Designing a minibinder for a Desulfovibrionales cysteine-rich domain-containing protein

The target is a cysteine-rich domain-containing protein from Desulfovibrionales, possibly just one domain of it.

Target sequence: MVAPMKMWADLFRQGRLKLKKHFHKEPATFQDSCNFIRNAGHFEDSRLLLRHVAADFREMHPHGNHTYCCGSGGGHGLMSEYKQKRLATAKAKAECIRATGAEVAVVACHNCEDGIRDGLKAFDVPAQVHLFSGYLAEAVDLD

Starting binder, 72 residues: MREEIEELAAAFDDALEEGDYDEARDVVQEALEKAAKEDEELGDEFKELLDQIDSFSVDDYIFIMKILLRLV

Co-folded model of the target and the binder:
């Protein structure tokens, strides 16, 4: 999903992608992807889309370039010697989400989705996890 | 092209209802191939999506199909 974010935001800016304003009413927060942090502009593109479709968007702290990693991803998710570090990172992320009071945690990429969902379950944070593309898709205005 | 994309969107919805995610992926691929050939402005962007098609989840496929319906 990393590469298409610019395309979605550009189409939205051009009026070619129409999204229903404030379609999602539940308090929502967003997990920035570690991969997105390395790309200038992805923060602005994601926030443009998020603030449009979410009526109650809440930044978690830290976010953007300072965000905690999701605790899974790439090679680190599969190596047992990193288990204690992964669990600490997953706990810190789950608590960041809890502190927002959000009912929905929107995640930037598929690789983070399951890791965040598992962490929220493990640490009893009652937010539901949705992939960003699915969150946007529900708000698409086809009329 | 609009009628073709609408037919593919119906086939996509049918594949999702049946849980046939391989077919859903194939339908999205066909829709992107048609759009890439016919849209001079976004052809390269659609080709980039095609290059990534096996990296996408079902939610990505759903969003892509909705975008194609809106653009045509």

The target's site includes helical residues Pro4, Met7, Trp8 and Leu11, loop residues Arg16 to Lys18, helical Glu113, and a stretch from Leu131 to Leu142. Every residue discussed between positions 39 and 71 is the binder's, and all others are the target's. Structures and outcomes here are computed, not measured. Each variant is made from and compared with the running best, initially the starting binder.

1. Q: Binder Glu41, in a loop, forms a salt bridge with target Arg16. Leu49, in helix 3, rests on Pro4, Met7 and Trp8. In helix 4, Asp60 hydrogen-bonds to Ser133 and Ile62 grazes Ala137. What follows from glutamate 41 to tyrosine, leucine 49 to phenylalanine, aspartate 60 to alanine and isoleucine 62 to alanine? A: The variant is predicted to bind far more weakly. It has no reliable pose, so lost polar contacts and crowding at 49 are only possible causes.

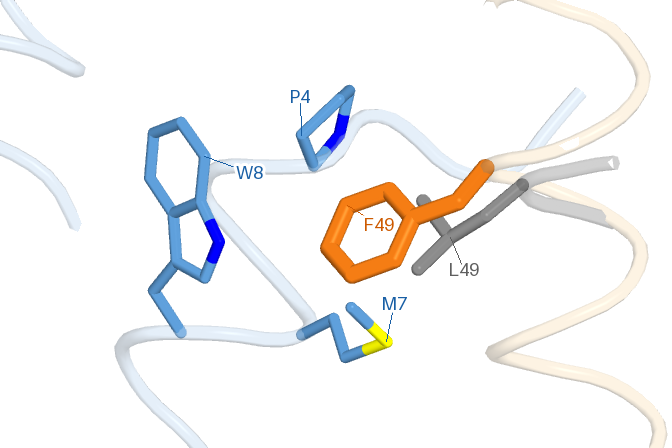
Leucine 49 to phenylalanine beside Pro4, Met7 and Trp8, with the old side chain gray, the new one orange and target residues blue. Each close-up shows one of several predicted models, with close polar atoms joined by dashes; the discussion ignores those that don't recur across predictions.

2. Q: Binder Glu45 lies against Met7, while Phe63 touches Trp8, Leu17, Ser133, Leu136, Ala137 and Val140. How do glutamate 45 to valine and phenylalanine 63 to glutamate fare? A: The calculation strongly disfavors them and cannot place the binder confidently. Burying a charge in that largely nonpolar pocket is probably costly.

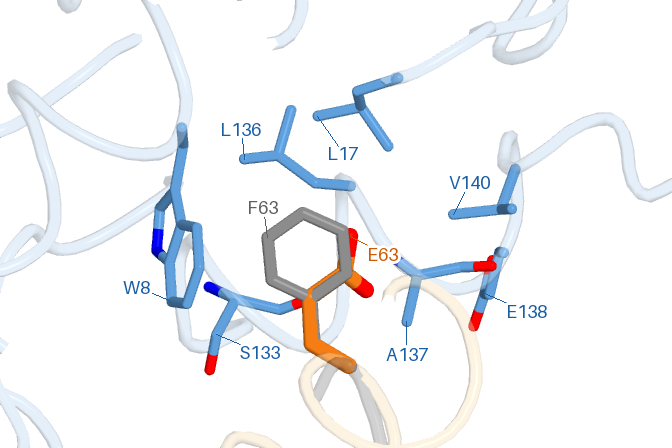
Phenylalanine 63 to glutamate, overlaid on the earlier pose, near target Trp8, Leu136 and Ala137.

3. Q: Binder Asp59 touches Gly134 near the like-charged Glu113, and Arg70 touches Leu142 and the like-charged Lys18. Glu41 pairs with Arg16, Asp60 with Ser133. What about glutamate 41 to threonine, aspartate 59 to leucine, aspartate 60 to glutamate and arginine 70 to lysine? A: Together they come out far behind in the prediction, with no dependable pose. Threonine cannot form the salt bridge, and glutamate may overreach Ser133.

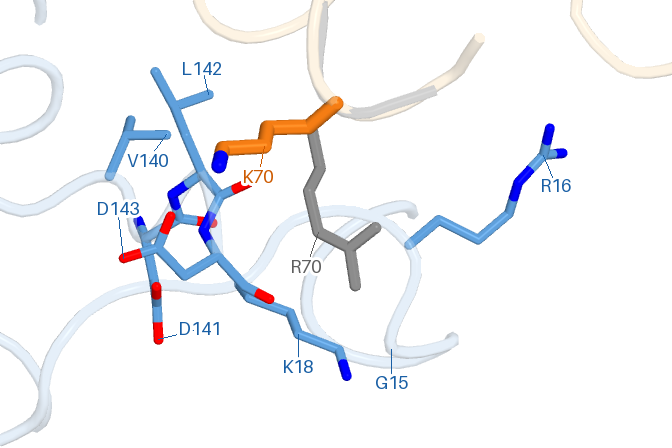
Arginine 70 to lysine, overlaid on the earlier pose, near target Lys18 and Leu142.

4. Q: Binder Glu41 and Asp60 make polar contacts with Arg16 and Ser133, respectively. What do glutamate 41 to phenylalanine and aspartate 60 to proline do? A: They are expected to hurt greatly, and the pose is uncertain. Neither new side chain can hydrogen-bond, and proline also lacks a backbone NH.

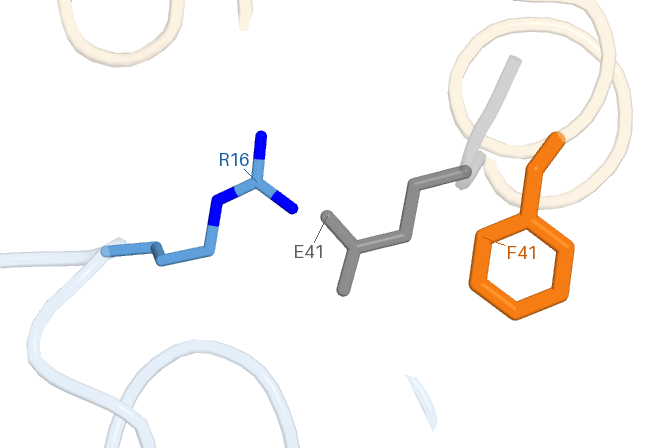
Glutamate 41 to phenylalanine, overlaid on the earlier pose, beside target Arg16.

5. Q: Binder Leu49 and Phe63 both contact Trp8. How does the design respond to leucine 49 to tyrosine and phenylalanine 63 to isoleucine? A: It is predicted to bind much more weakly, without a trustworthy pose. Tyrosine may be too bulky, or isoleucine, branched near the backbone, the wrong shape.

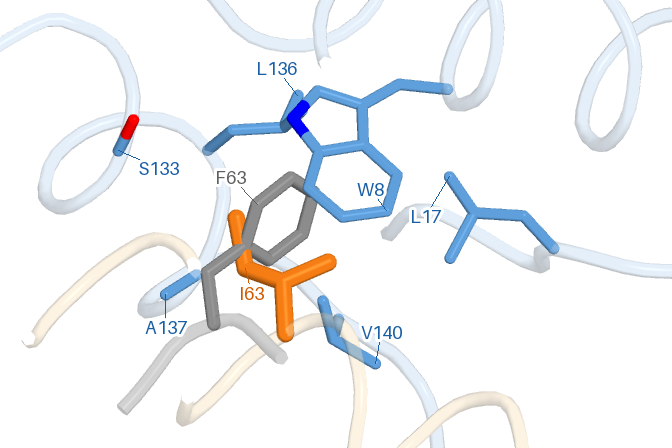
Phenylalanine 63 to isoleucine among target Trp8, Leu17, Leu136 and Ala137.

6. Q: Binder Leu71 touches Leu11 and Arg16, Leu49 and Phe63 meet Trp8, and Asp60 bonds to Ser133. What comes of leucine 49 to tryptophan, aspartate 60 to isoleucine, phenylalanine 63 to isoleucine and leucine 71 to tyrosine? A: The set is heavily disfavored by the calculation, and no convincing pose emerges. Larger rings may crowd the interface, while Ile60 gives up a side-chain hydrogen bond.

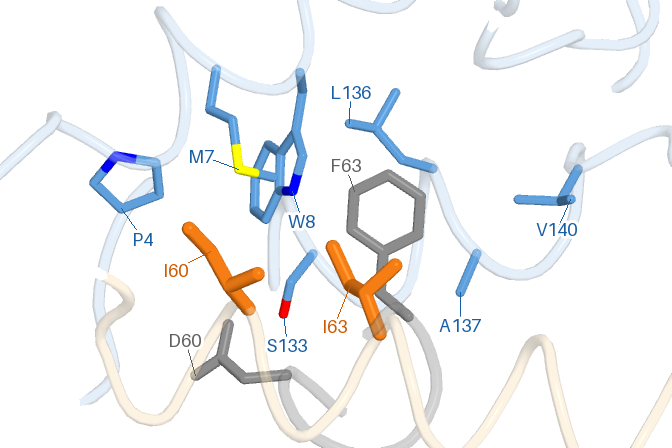
Phenylalanine 63 to isoleucine and aspartate 60 to isoleucine near target Trp8, Ser133 and Leu136.

7. Q: Binder Lys66 touches Val140 and bonds to the backbone of Ala137. Leu49 and Phe63 contact Trp8, and Arg70 adjoins Lys18. What about leucine 49 to glutamate, phenylalanine 63 to tryptophan, lysine 66 to tyrosine and arginine 70 to glutamate? A: The variant falls far behind in the prediction, its placement unresolved. Any attraction between Glu70 and Lys18 may be outweighed by charge at 49 or bulk in helix 4.

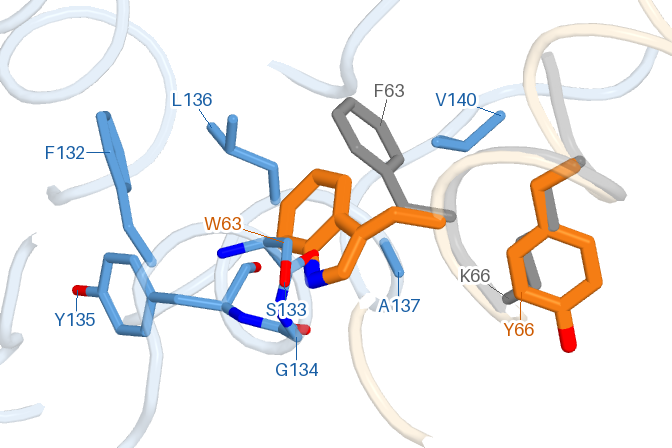
Phenylalanine 63 to tryptophan and lysine 66 to tyrosine, overlaid on the earlier pose, near target Ser133, Ala137 and Val140.

8. Q: In the binder's loops, Asp39 pairs with Arg16 and Phe56 touches Pro4. Leu49 covers Pro4, Met7 and Trp8, and Arg70 meets Lys18 and Leu142. How do aspartate 39 to tyrosine, leucine 49 to histidine, phenylalanine 56 to isoleucine and arginine 70 to isoleucine fare? A: They are expected to hurt. Ile70 reaches Leu17 and Leu142, but Tyr39 has no lasting partner, His49 keeps only Pro4, Ile56 just brushes His110, and Ile64 leaves Trp8. The lost salt bridge and thinner packing probably outweigh the gain.

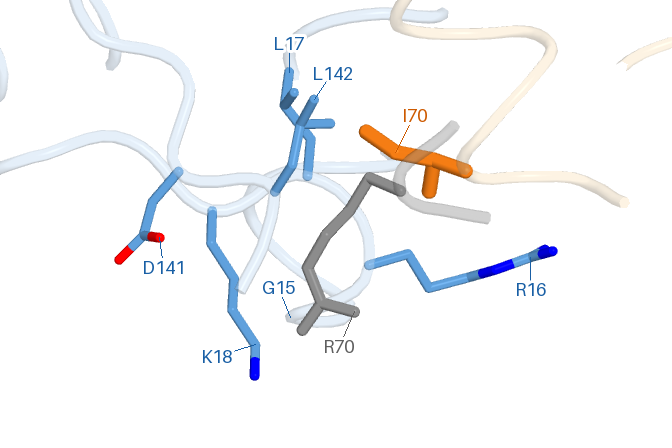
Arginine 70 to isoleucine near target Leu17, Lys18 and Leu142.

9. Q: Binder Asp59 sits near Glu113, and Lys66 contacts Ala137 and Val140. What follows from aspartate 59 to lysine and lysine 66 to arginine? A: This variant is predicted to bind more weakly. Lys59 gains a salt bridge with Glu113 and touches Leu131, but approaches the positive Arg117. Arg66 keeps the Ala137 bond and loses Val140. The new repulsion or lost packing may cancel the bridge's benefit.

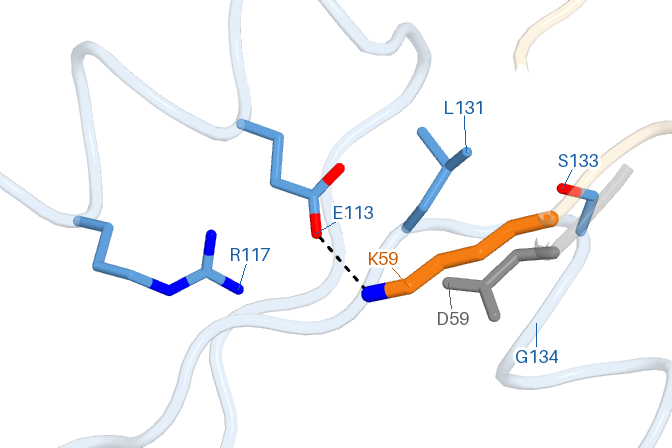
Aspartate 59 to lysine near target Glu113, Arg117 and Leu131.

10. Q: Binder Phe63 occupies the pocket beside Trp8, and Arg70 lies against Lys18 and Leu142. What do phenylalanine 63 to leucine and arginine 70 to glutamine do? A: The pair comes out ahead in the prediction and is carried into the running best. Leu63 retains Trp8, Ser133, Leu136 and Ala137. Gln70 hydrogen-bonds to the backbones of Lys18 and Asp141, while Ile67 gains Leu17 and Leu69 gains Leu142. Trading repulsion for hydrogen bonds plausibly helps, though neither mutation is tested alone.

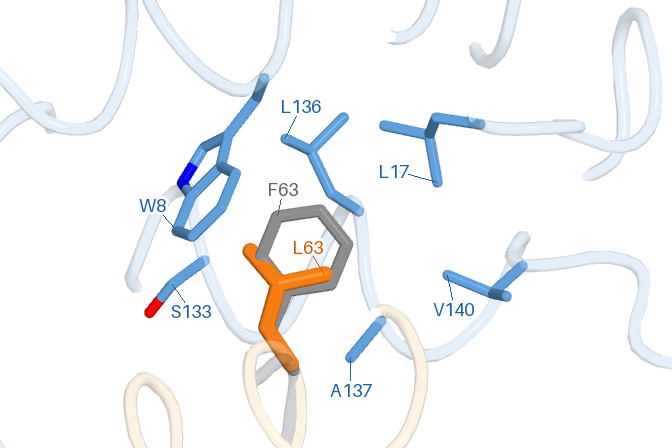
Phenylalanine 63 to leucine among target Trp8, Ser133, Leu136 and Ala137.

11. Q: Binder Glu48 bonds to the backbone of Val2, Leu49 covers Pro4, Met7 and Trp8, Phe56 touches Pro4, and Asp60 bonds to Ser133. What about glutamate 48 to valine, leucine 49 to alanine, phenylalanine 56 to methionine and aspartate 60 to alanine? A: The calculation disfavors this by a wide margin. Val48 has no stable contact, Ala49 reaches only Met7, Met56 skims Pro4, and Ala60 keeps just its backbone bond. Ile64 and Ile67 also leave Trp8, suggesting a looser grip on that helix.

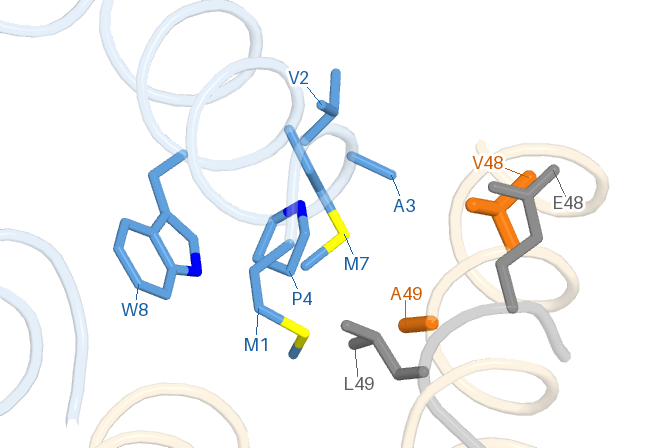
Leucine 49 to alanine and glutamate 48 to valine near target Val2, Pro4 and Met7.

12. Q: Binder Glu41 pairs with Arg16, and Leu63 sits beside Trp8 and Leu136. How do glutamate 41 to tyrosine and leucine 63 to threonine fare? A: They are expected to hurt considerably. Tyr41 hardly reaches Arg16, and Thr63 bonds to the Ser133 backbone but loses Leu136. That bond seems poor compensation for a salt bridge and nonpolar packing.

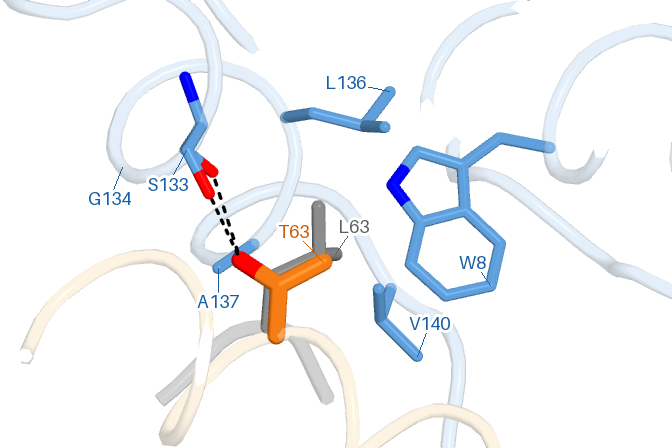
Leucine 63 to threonine near target Trp8, Ser133 and Ala137.

13. Q: Binder Leu63 lines the Trp8 pocket, and Lys66 bonds to Ala137. What comes of leucine 63 to asparagine and lysine 66 to isoleucine? A: The variant is predicted to bind far more weakly and has no credible pose. Asparagine is probably too polar here, and isoleucine cannot supply lysine's hydrogen bond.

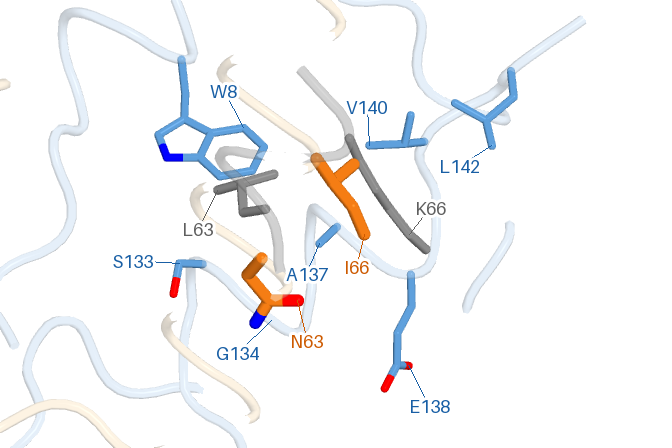
Leucine 63 to asparagine and lysine 66 to isoleucine near target Trp8, Ala137 and Val140.

14. Q: Binder Gln52 grazes Val2 and Pro4, Asp59 touches Gly134, Lys66 contacts Ala137 and Val140, and Ile67 meets Trp8 and Leu17. What about glutamine 52 to methionine, aspartate 59 to glutamate, lysine 66 to arginine and isoleucine 67 to valine? A: The calculation favors them, and all four enter the running best. Met52 settles on Pro4, Glu59 adds Leu131 and Ser133 despite nearing Glu113, and Arg66 adds Leu142. Val67 keeps only Trp8, Leu49 leaves Trp8, and Glu48 leaves Val2. Broader packing at the edges may explain the gain, but Arg66 also appears in variant 9 and cannot be credited alone.

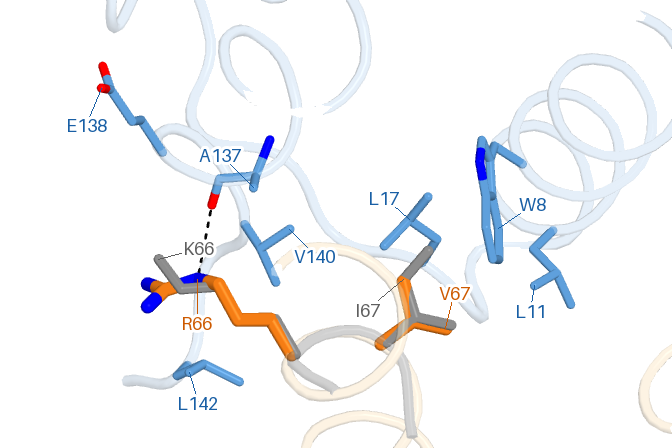
Lysine 66 to arginine and isoleucine 67 to valine near target Trp8, Ala137, Val140 and Leu142.

15. Q: Binder Leu49 now touches Pro4 and Met7, and Phe56 touches Pro4. What do leucine 49 to methionine and phenylalanine 56 to methionine do? A: They come out behind in the prediction. Met49 swaps Pro4 for Trp8, and Met56 makes no persistent contact. Leaving Pro4 less covered is a likely cost.

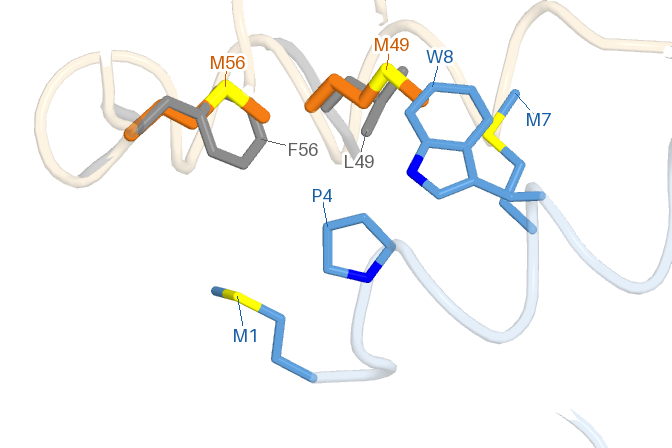
Leucine 49 to methionine and phenylalanine 56 to methionine near target Pro4, Met7 and Trp8.

16. Q: Binder Leu63 packs beside Trp8, and Gln70 bonds to Lys18 and Asp141. What follows from leucine 63 to aspartate and glutamine 70 to phenylalanine? A: The pair is expected to hurt badly, and the pose cannot be trusted. Aspartate would bury a charge, while phenylalanine cannot make glutamine's hydrogen bonds.

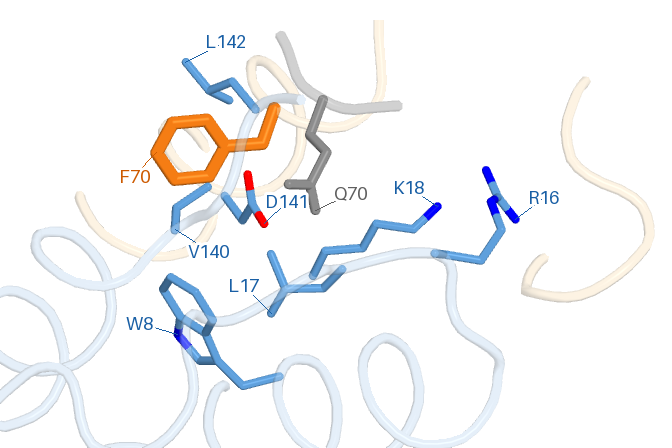
Glutamine 70 to phenylalanine near target Leu17, Lys18 and Asp141.

17. Q: Binder Glu45 touches Met7, Glu59 lies along Leu131 and Gly134, Leu63 meets Trp8, and Arg66 bonds to Ala137. How do glutamate 45 to tyrosine, glutamate 59 to glutamine, leucine 63 to serine and arginine 66 to serine fare? A: The variant is predicted to bind much more weakly. Tyr45 bonds to Asp10 and Gln59 to the Gly134 backbone, but Ser63 touches only Ser133 and Ser66 only Val140. Asp60 loses its backbone bond, and Met52 leaves Pro4. The new bonds apparently cannot offset the emptied pocket and other losses.

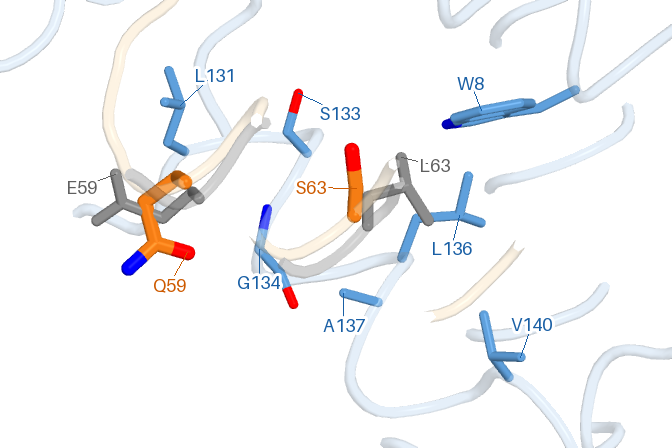
Leucine 63 to serine and glutamate 59 to glutamine near target Trp8, Leu131, Ser133 and Gly134.

The best design is variant 14, which also carries the mutations of variant 10. It comes out far ahead of the start in the prediction, with a confidently modelled interface.

Final sequence: MREEIEELAAAFDDALEEGDYDEARDVVQEALEKAAKEDEELGDEFKELLDMIDSFSVEDYILIMRVLLQLV

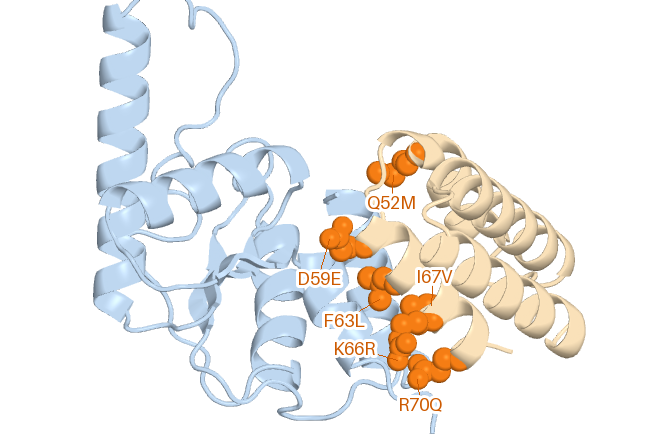
The final complex, with the target pale blue, the binder pale orange and side chains that differ from the start as orange spheres.

Because mutations always come in groups, preferences at single positions are inferences. The predictions favor a nonpolar center, with binder Leu63 in the pocket formed by target Trp8, Leu136 and Ala137, and Ile64 and Val67 also on Trp8. They favor Leu49, Met52 and Phe56 covering target Pro4, with Leu49 and Phe46 on Met7.

Around that center, the predictions favor acidic residues at binder positions 39 and 41 facing target Arg16, and Asp60 bonding to Ser133. They also favor Glu59 along Leu131, a long hydrogen-bond donor at 66 for the Ala137 backbone, and neutral Gln70 for the backbones of Lys18 and Asp141.

They disfavor variants with a polar, charged, β-branched or oversized residue at 63, and every variant that replaces Glu41, Leu49, Phe56 or Asp60. A new salt bridge or hydrogen bond does not ensure tighter predicted binding, particularly when packing is lost along with it.